The target was an EAL domain-containing protein from Clostridium.

Target sequence: MSIENELEKILAEKSINTVFQPIVSLKNGFVIGYEALSRGPEGSPLYFPDKLFSTTEKYNKTWELEFLCRVKALKRQIQLIKINYYL

Starting nanobody, numbered sequentially along the chain: EVKLVESGGGLVQPGGSLRLSCAASGSISRFYTMGWYRQTPGKQRDLVADITSRGSTYYGDSVKGRFTISRDNTKNTVYLQMNSLKPEDTAVYYCYGRTYGGVEYWGQGTQVTVSS

Here is the predicted structure of the unmutated complex.
């Protein structure tokens, strides 16, 4: 499967994974926030973000990926708020 | 760590203009996209404008033709020129960016108020 076909499959299947990583203070070890990271599916040649995002520029799919990542990040953020509320 | 800092907000009359600035603490060449969202209390953030590293732009329907996004790589700053402002443009405006590393960053927001 070509890299372009893999990209189009990812976009069609919406197979982007969003991870929230804790930001930890080096002074006291407390979590001071979270950053959202978007990446491709496991096992894909487009798994790593640098490759994923640069490939979308090559094939003129920048907005398709960007808006997909934003939707996924918002949905994941809502799920994390619900989980933290009961902890 | 990258920080995005907004400036240029304020009070303006309907029909007026403002220019917002978003300064990045590092090179904006590391951003895949940068842009602006706005939010009124109790509502979800609305897309205002986006710009890619190659200069391609995208605008929300309500601001097309009135707002212009641009970037200055030498100053590591993205601008939002807002013309023909309306009361419905009143919101907190947030700068936004996503790096090629897949990480998104948000500024703290700047208030824009359009009122007689």
């Amino acid at each position: 499967m070509s890299i372009e076909n893999e990209l189009e499959k990812i976009l069609a299947e919406k197979s982007i994974n969003t991870v929230f990583q804790p930001i930890v203070s080096l002074k006291n070890g407390f979590v001071i926030g979270y950053e959202a990271l978007s990446r491709g599916p496991e096992g894909s040649p487009l798994y790593f973000p640098d490759k994923l995002f640069s490939t979308t520029e090559k094939y003129n799919k920048t907005w398709e990926l960007e808006f997909l990542c934003r939707v996924k990040a918002l949905k994941r953020q809502i799920q994390l708020i619900k989980i933290n509320y009961y902890l | 760590e990258v920080k995005l800092v907004e400036s240029g907000g304020g009070l303006v009359q309907p029909g007026g203009s403002l220019r917002l600035s978003c300064a990045a603490s590092g090179s904006i060449s590391r951003f895949y996209t940068m842009g602006w969202y706005r939010q009124t209390p109790g509502k979800q953030r609305d897309l205002v404008a986006d710009i890619t590293s190659r200069g391609s732009t995208y605008y929300g329907d309500s601001v097309k033709g009135r707002f212009t996004i641009s970037r200055d790589n030498t100053k590591n700053t993205v601008y939002l020129q807002m013309n023909s402002l309306k009361p419905e443009d009143t919101a907190v405006y947030y700068c936004y960016g996503r790096t090629y590393g897949g990480v998104e960053y948000w500024g703290q927001g700047t208030q824009v108020t359009v009122s007689s």

The structures and binding effects described here, however plausible, were predicted rather than measured.

## Mutant 1: Y32R, Y96D, Y100D

Replacing three binder tyrosines through Y32R, Y96D and Y100D gave a mutant that greatly underperformed the parent sequence in silico. Tyr32 and Tyr100 had rested against the target's Phe53 and Glu57, while Tyr96 had hydrogen-bonded to its Glu66 and Arg70. No reliable binding pose emerged, perhaps because charged side chains were poor replacements for the aromatic rings.

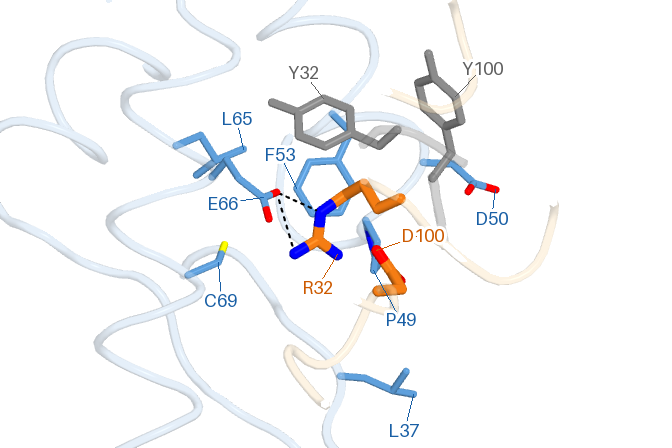
Y32R and Y100D near target Asp50, Phe53 and Glu66, with old side chains in gray, new ones in orange and target residues in blue. In every panel, a dashed line is a polar contact in that particular model; the text follows the consensus of the predictions, so the two can differ.

## Mutant 2: F31L, Y58F, G101S

The combination of F31L, Y58F and G101S underperformed by a wide margin and could not be placed confidently on the target. In the parent sequence, Phe31 had no steady partner, Tyr58 lay against target Trp63 and Phe67, and the Gly101 backbone hydrogen-bonded to target Asp50. Serine may have restricted the CDR3 loop, but the contacts did not explain so large a drop.

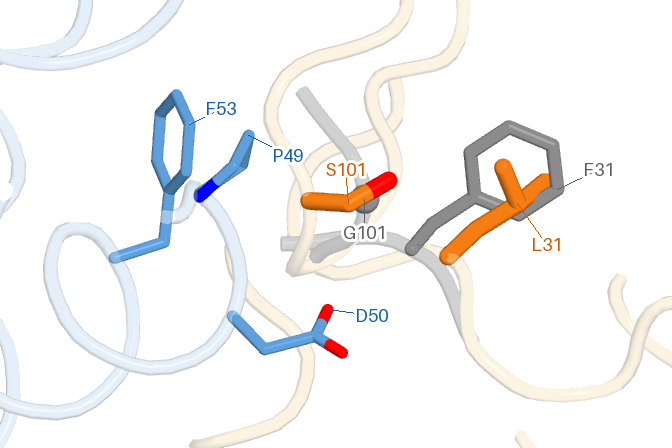
G101S and F31L, overlaid on the parent pose with target Pro49, Asp50 and Phe53.

## Mutant 3: R98K, G102D

With R98K and G102D, the nanobody heavily underperformed in silico, and its position became uncertain. Its Arg98 had formed a salt bridge with target Glu66, leaned on Phe53 and hydrogen-bonded to Ser38, whose backbone also paired with binder Gly102. Lysine kept the charge but lacked arginine's broad hydrogen-bonding head, while aspartate may have disturbed the backbone pairing.

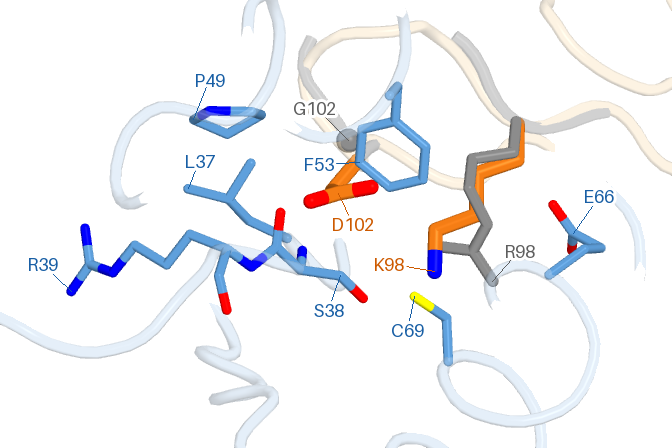
R98K and G102D, overlaid on the parent pose near target Ser38, Phe53 and Glu66.

## Mutant 4: Y32F, R54K, G102N

Together, Y32F, R54K and G102N underperformed severely, yielding no dependable complex. Phenylalanine removed the hydroxyl from binder Tyr32, which had hydrogen-bonded to target Thr56 and the Thr62 backbone. Lysine replaced an arginine bonded to the backbone of target Glu57, and asparagine added bulk beside target Ser38. Their effects could not be separated.

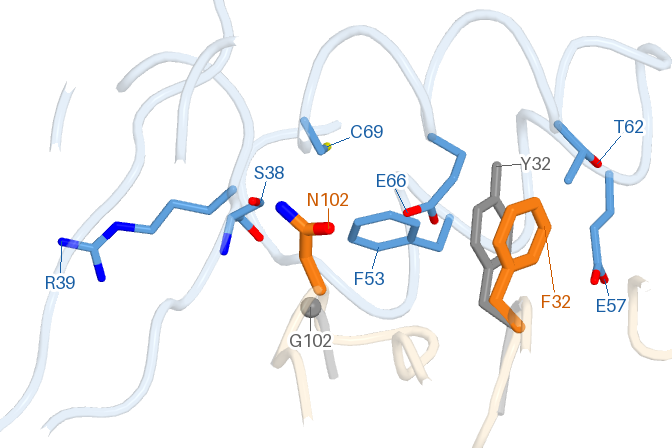
Y32F and G102N, overlaid on the parent pose near target Ser38, Phe53 and Thr62.

## Mutant 5: D50G, Y96M

The mutant carrying D50G and Y96M outperformed the starting nanobody in silico and became the parent sequence. The binder's Asp50 had touched target Trp63 and formed a salt bridge with Arg70, whereas glycine only grazed Trp63. Binder Met96 still lay against target Arg70, without tyrosine's hydrogen bonds to it and Glu66.

Elsewhere, binder Tyr37 lost its hydrogen bond to Arg70, but Ser56 gained one to target Trp63, and binder Gln44 and Val103 met target Leu74 and Leu37, respectively. The smaller side chains may have let the surfaces settle together, outweighing the lost polar bonds.

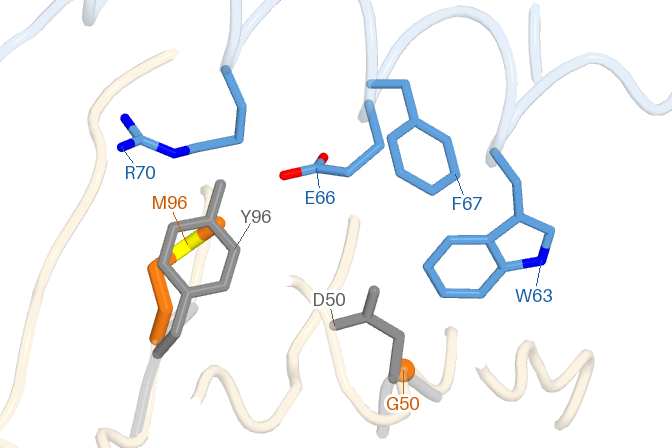
Y96M and D50G beside target Trp63, Glu66, Phe67 and Arg70.

## Mutant 6: S56K, G102E

Adding S56K and G102E made the design underperform the new parent sequence by far, with no convincing pose. Lysine replaced the short serine that had bonded to target Trp63. Glutamate introduced a long, charged side chain where the binder's backbone met target Ser38, possibly crowding that approach.

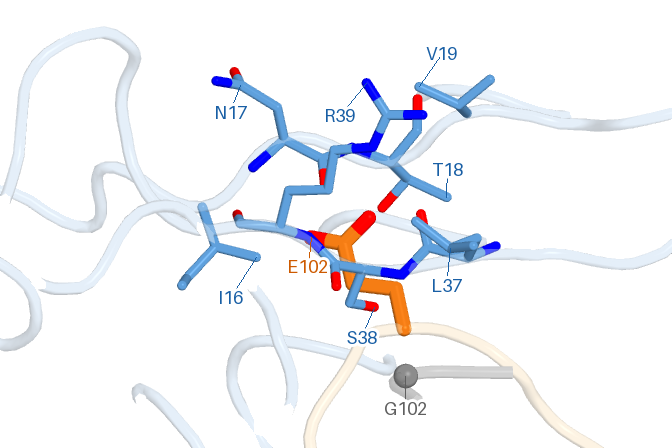
G102E, overlaid on the parent pose near target Leu37, Ser38 and Arg39.

## Mutant 7: S56A, R98Y

S56A paired with R98Y greatly underperformed in silico, leaving the binding mode unresolved. Alanine lacked the hydroxyl of binder Ser56, the hydrogen-bond partner of target Trp63. Tyrosine could not reproduce Arg98's salt bridge to target Glu66, and its rigid ring may have fitted poorly beside the target's Phe53 and Cys69.

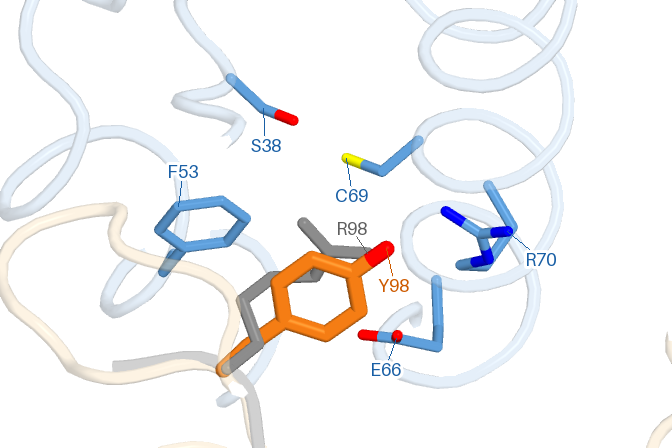
R98Y, overlaid on the parent pose among target Ser38, Phe53, Glu66 and Cys69.

## Mutant 8: T99S, G102T

The T99S and G102T mutant underperformed substantially. Binder position 99 lost a faint contact with target Phe53. Thr102 pressed against target Ser38 and Phe53 and hydrogen-bonded to the Ala36 and Ser38 backbones, replacing glycine's backbone-to-backbone bond.

Meanwhile, binder Arg98 and Tyr32 lost their respective hydrogen bonds to target Ser38 and Thr62, and binder Gln44 left target Leu74. The local gains seemingly came at the expense of the wider fit.

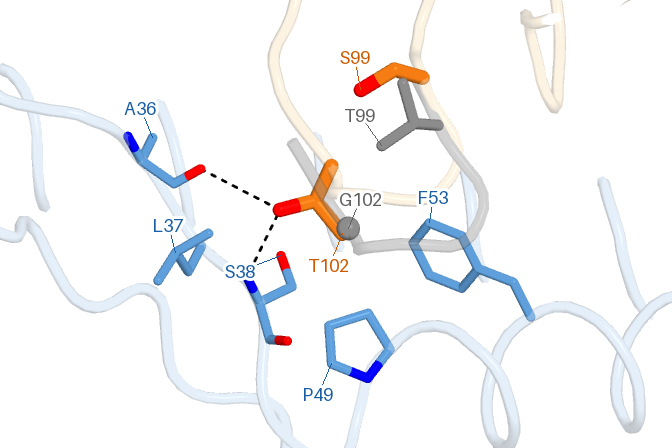
G102T and T99S near target Ala36, Ser38 and Phe53.

## Mutant 9: I51F, R54K

Introducing I51F and R54K left performance about level in silico, and neither was kept. Binder Phe51 only brushed target Trp63, as isoleucine had, and Lys54 lay against target Glu57 much like arginine. Binder Tyr100 gained contact with target Ser54 without evident benefit. This made R54K a less likely cause of mutant 4's decline.

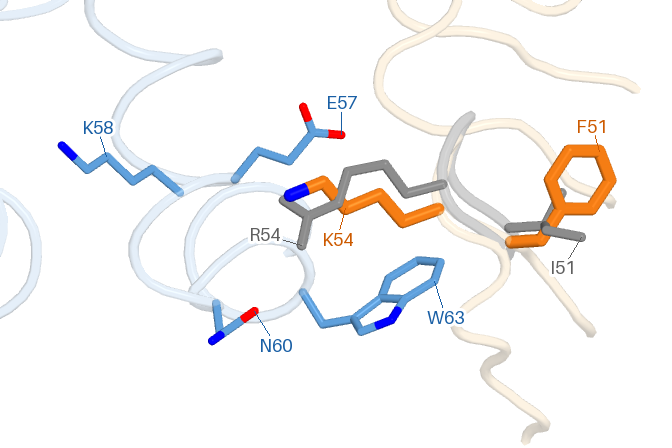
R54K and I51F near target Glu57 and Trp63.

## Mutant 10: S56A, G102H, E104T

Combining S56A, G102H and E104T produced a mutant that sharply underperformed and had no trustworthy pose. Binder Glu104 had paired backbones with target Ala36 and formed a salt bridge with Arg70, which neutral threonine could not supply. Histidine's bulk beside target Ser38 and the missing serine hydroxyl near target Trp63 may also have contributed.

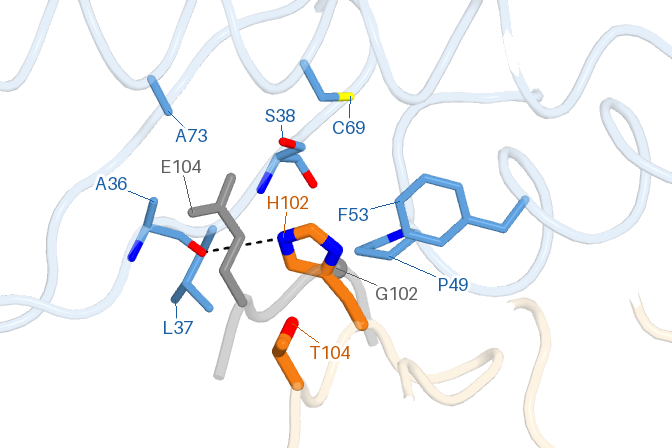
G102H and E104T near target Ala36, Ser38 and Phe53.

## Mutant 11: G50E, I51M, G102T

A mutant with G50E, I51M and G102T underperformed the parent sequence by a large margin, and its placement was unclear. Binder Gly50 and Ile51 had only skimmed target Trp63. Glutamate restored bulk and charge at position 50, while threonine may have unsettled the loop at target Ser38, as suspected in mutant 8.

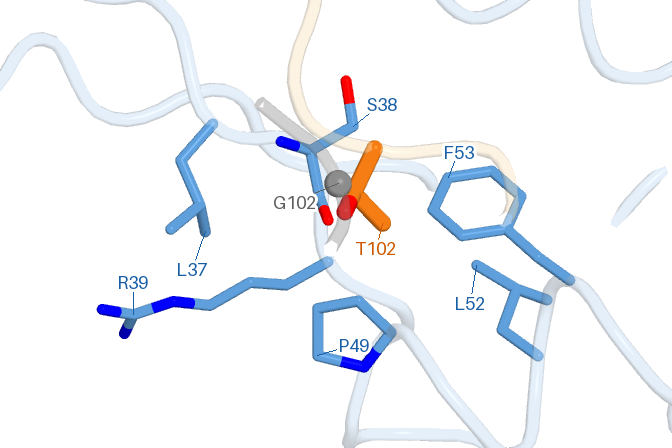
G102T, overlaid on the parent pose near target Leu37, Ser38 and Phe53.

## Mutant 12: Y32A, R54N, Y58N

The substitutions Y32A, R54N and Y58N roughly matched the parent sequence in silico and were not carried forward. Binder Ala32 gave up tyrosine's contacts with target Phe53, Thr56, Glu57 and Thr62. Asn54 scarcely reached target Glu57, and Asn58 retained target Trp63 but lost Phe67.

Packing was lost elsewhere too, so the contacts did not explain the tolerance. Still, neither tyrosine appeared indispensable in this combination.

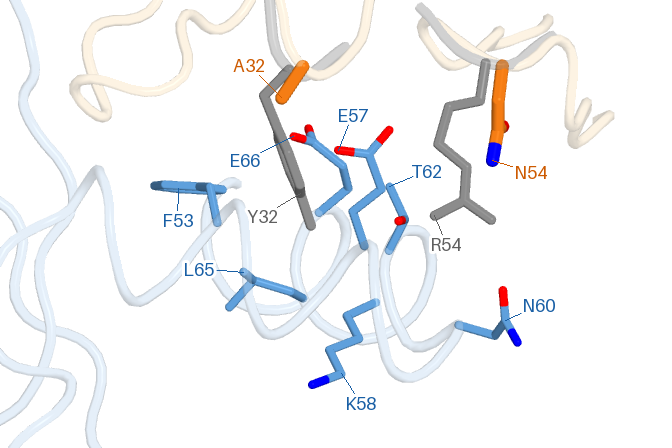
Y32A and R54N near target Phe53, Glu57 and Thr62.

## Mutant 13: T57Q, G102R, Y105R

With T57Q, G102R and Y105R, the design strongly underperformed in silico. Binder position 57 stayed marginal beside target Trp63, and position 105 lost a light touch on target Glu35. Arg102 lay across target Leu37 and Phe53, but the backbone pairing with Ser38 disappeared. As in mutant 8, binder Arg98 and Tyr32 lost hydrogen bonds to target Ser38 and Thr62, suggesting that a side chain at 102 displaced other parts of the interface.

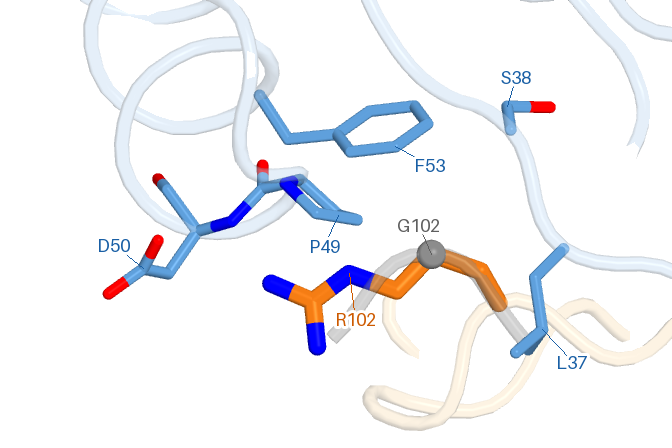
G102R beside target Leu37, Ser38 and Phe53.

## Mutant 14: T33A, R54L, Y58I

Taken together, T33A, R54L and Y58I outperformed the parent sequence in silico, and all were kept. Binder Ala33 lost threonine's hydrogen bond to target Glu66 and only grazed that residue and Trp63. Leu54 maintained packing against target Glu57, while Ile58 held target Trp63 but released Phe67.

Binder Tyr32 gained packing against target Thr56, although Val103 and Glu104 lost theirs against target Leu37 and Arg70. Smaller nonpolar side chains may have suited this helical surface, but the contacts offered no clear explanation, and no single substitution could be credited.

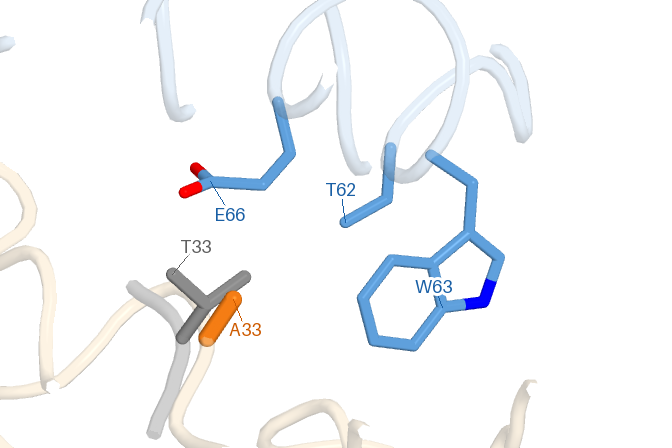
T33A beside target Thr62, Trp63 and Glu66.

## Mutant 15: Y100V, G102N

Y100V with G102N greatly underperformed the updated parent sequence, and no reliable complex emerged. Binder Tyr100 had paired backbones with target Asp50, rested on Phe53 and hydrogen-bonded to Glu57. Valine lacked both the ring and the hydroxyl, while asparagine may again have crowded target Ser38.

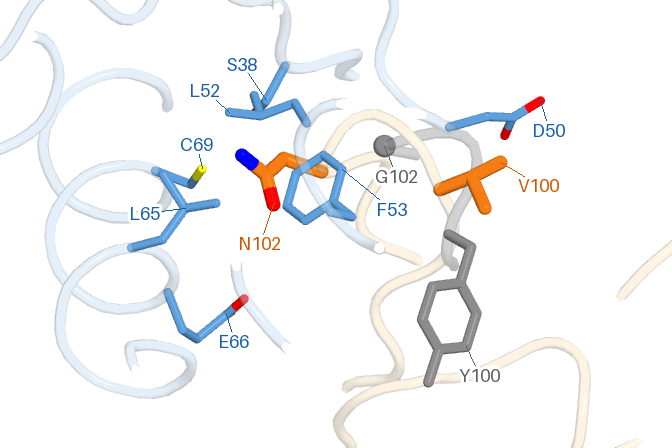
Y100V and G102N, overlaid on the parent pose near target Ser38, Asp50 and Phe53.

## Mutant 16: Y32E, Y100T, G101R

The mutant bearing Y32E, Y100T and G101R underperformed severely in silico, without a well-defined pose. Both binder tyrosines against target Phe53 were gone, and arginine replaced a glycine that had brushed target Leu37, Pro49 and Asp50. Lost aromatic packing, a less flexible loop or repulsion between binder Glu32 and the target's glutamates could each have mattered.

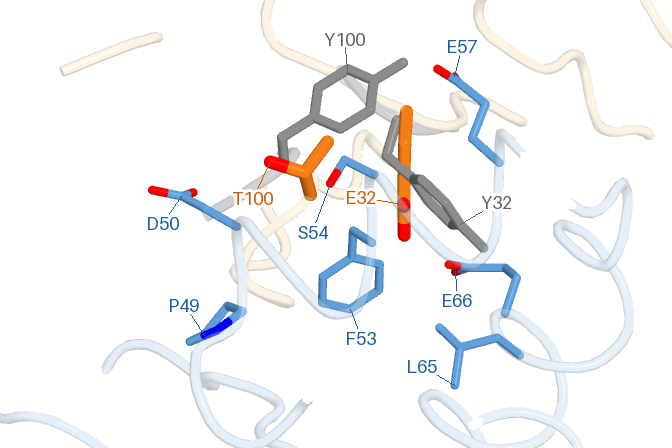
Y32E and Y100T, overlaid on the parent pose near target Phe53, Glu57 and Glu66.

## The resulting design and its lessons

Mutant 14 was the best design overall. Carrying T33A, D50G, R54L, Y58I and Y96M, it far outperformed the starting nanobody in silico, with a moderately confident predicted interface.

Final sequence: EVKLVESGGGLVQPGGSLRLSCAASGSISRFYAMGWYRQTPGKQRDLVAGITSLGSTIYGDSVKGRFTISRDNTKNTVYLQMNSLKPEDTAVYYCMGRTYGGVEYWGQGTQVTVSS

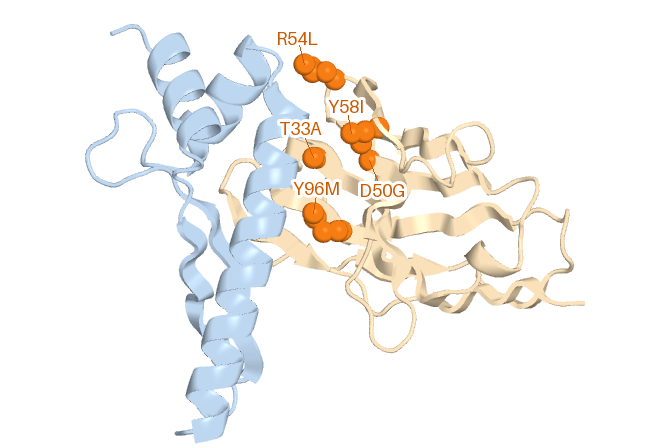
The final complex, with the target in pale blue, the binder in pale orange and side chains that differ from the start as orange spheres.

The predictions favored a CDR3 that ran closely along the target's strand, pairing the backbones of binder Gly102 and Glu104 with target Ser38 and Ala36. The best design kept an arginine at 98 for target Glu66 and Ser38, an acidic residue at 104 for target Arg70, and a tyrosine at 100 for target Phe53 and Glu57. Binder Tyr32 also covered Phe53, though it was replaceable in one combination.

Around that core, the predictions favored small residues at binder positions 33 and 50, a hydrogen-bonding serine at 56, and nonpolar side chains at 54, 58 and 96 against target Glu57, Trp63 and Arg70, respectively. These preferences were inferred from grouped substitutions. The changes to avoid were replacing binder Arg98, Tyr100 or Ser56 and adding side chains at Gly101 or, most consistently, Gly102, where every replacement tried came with a large predicted decline.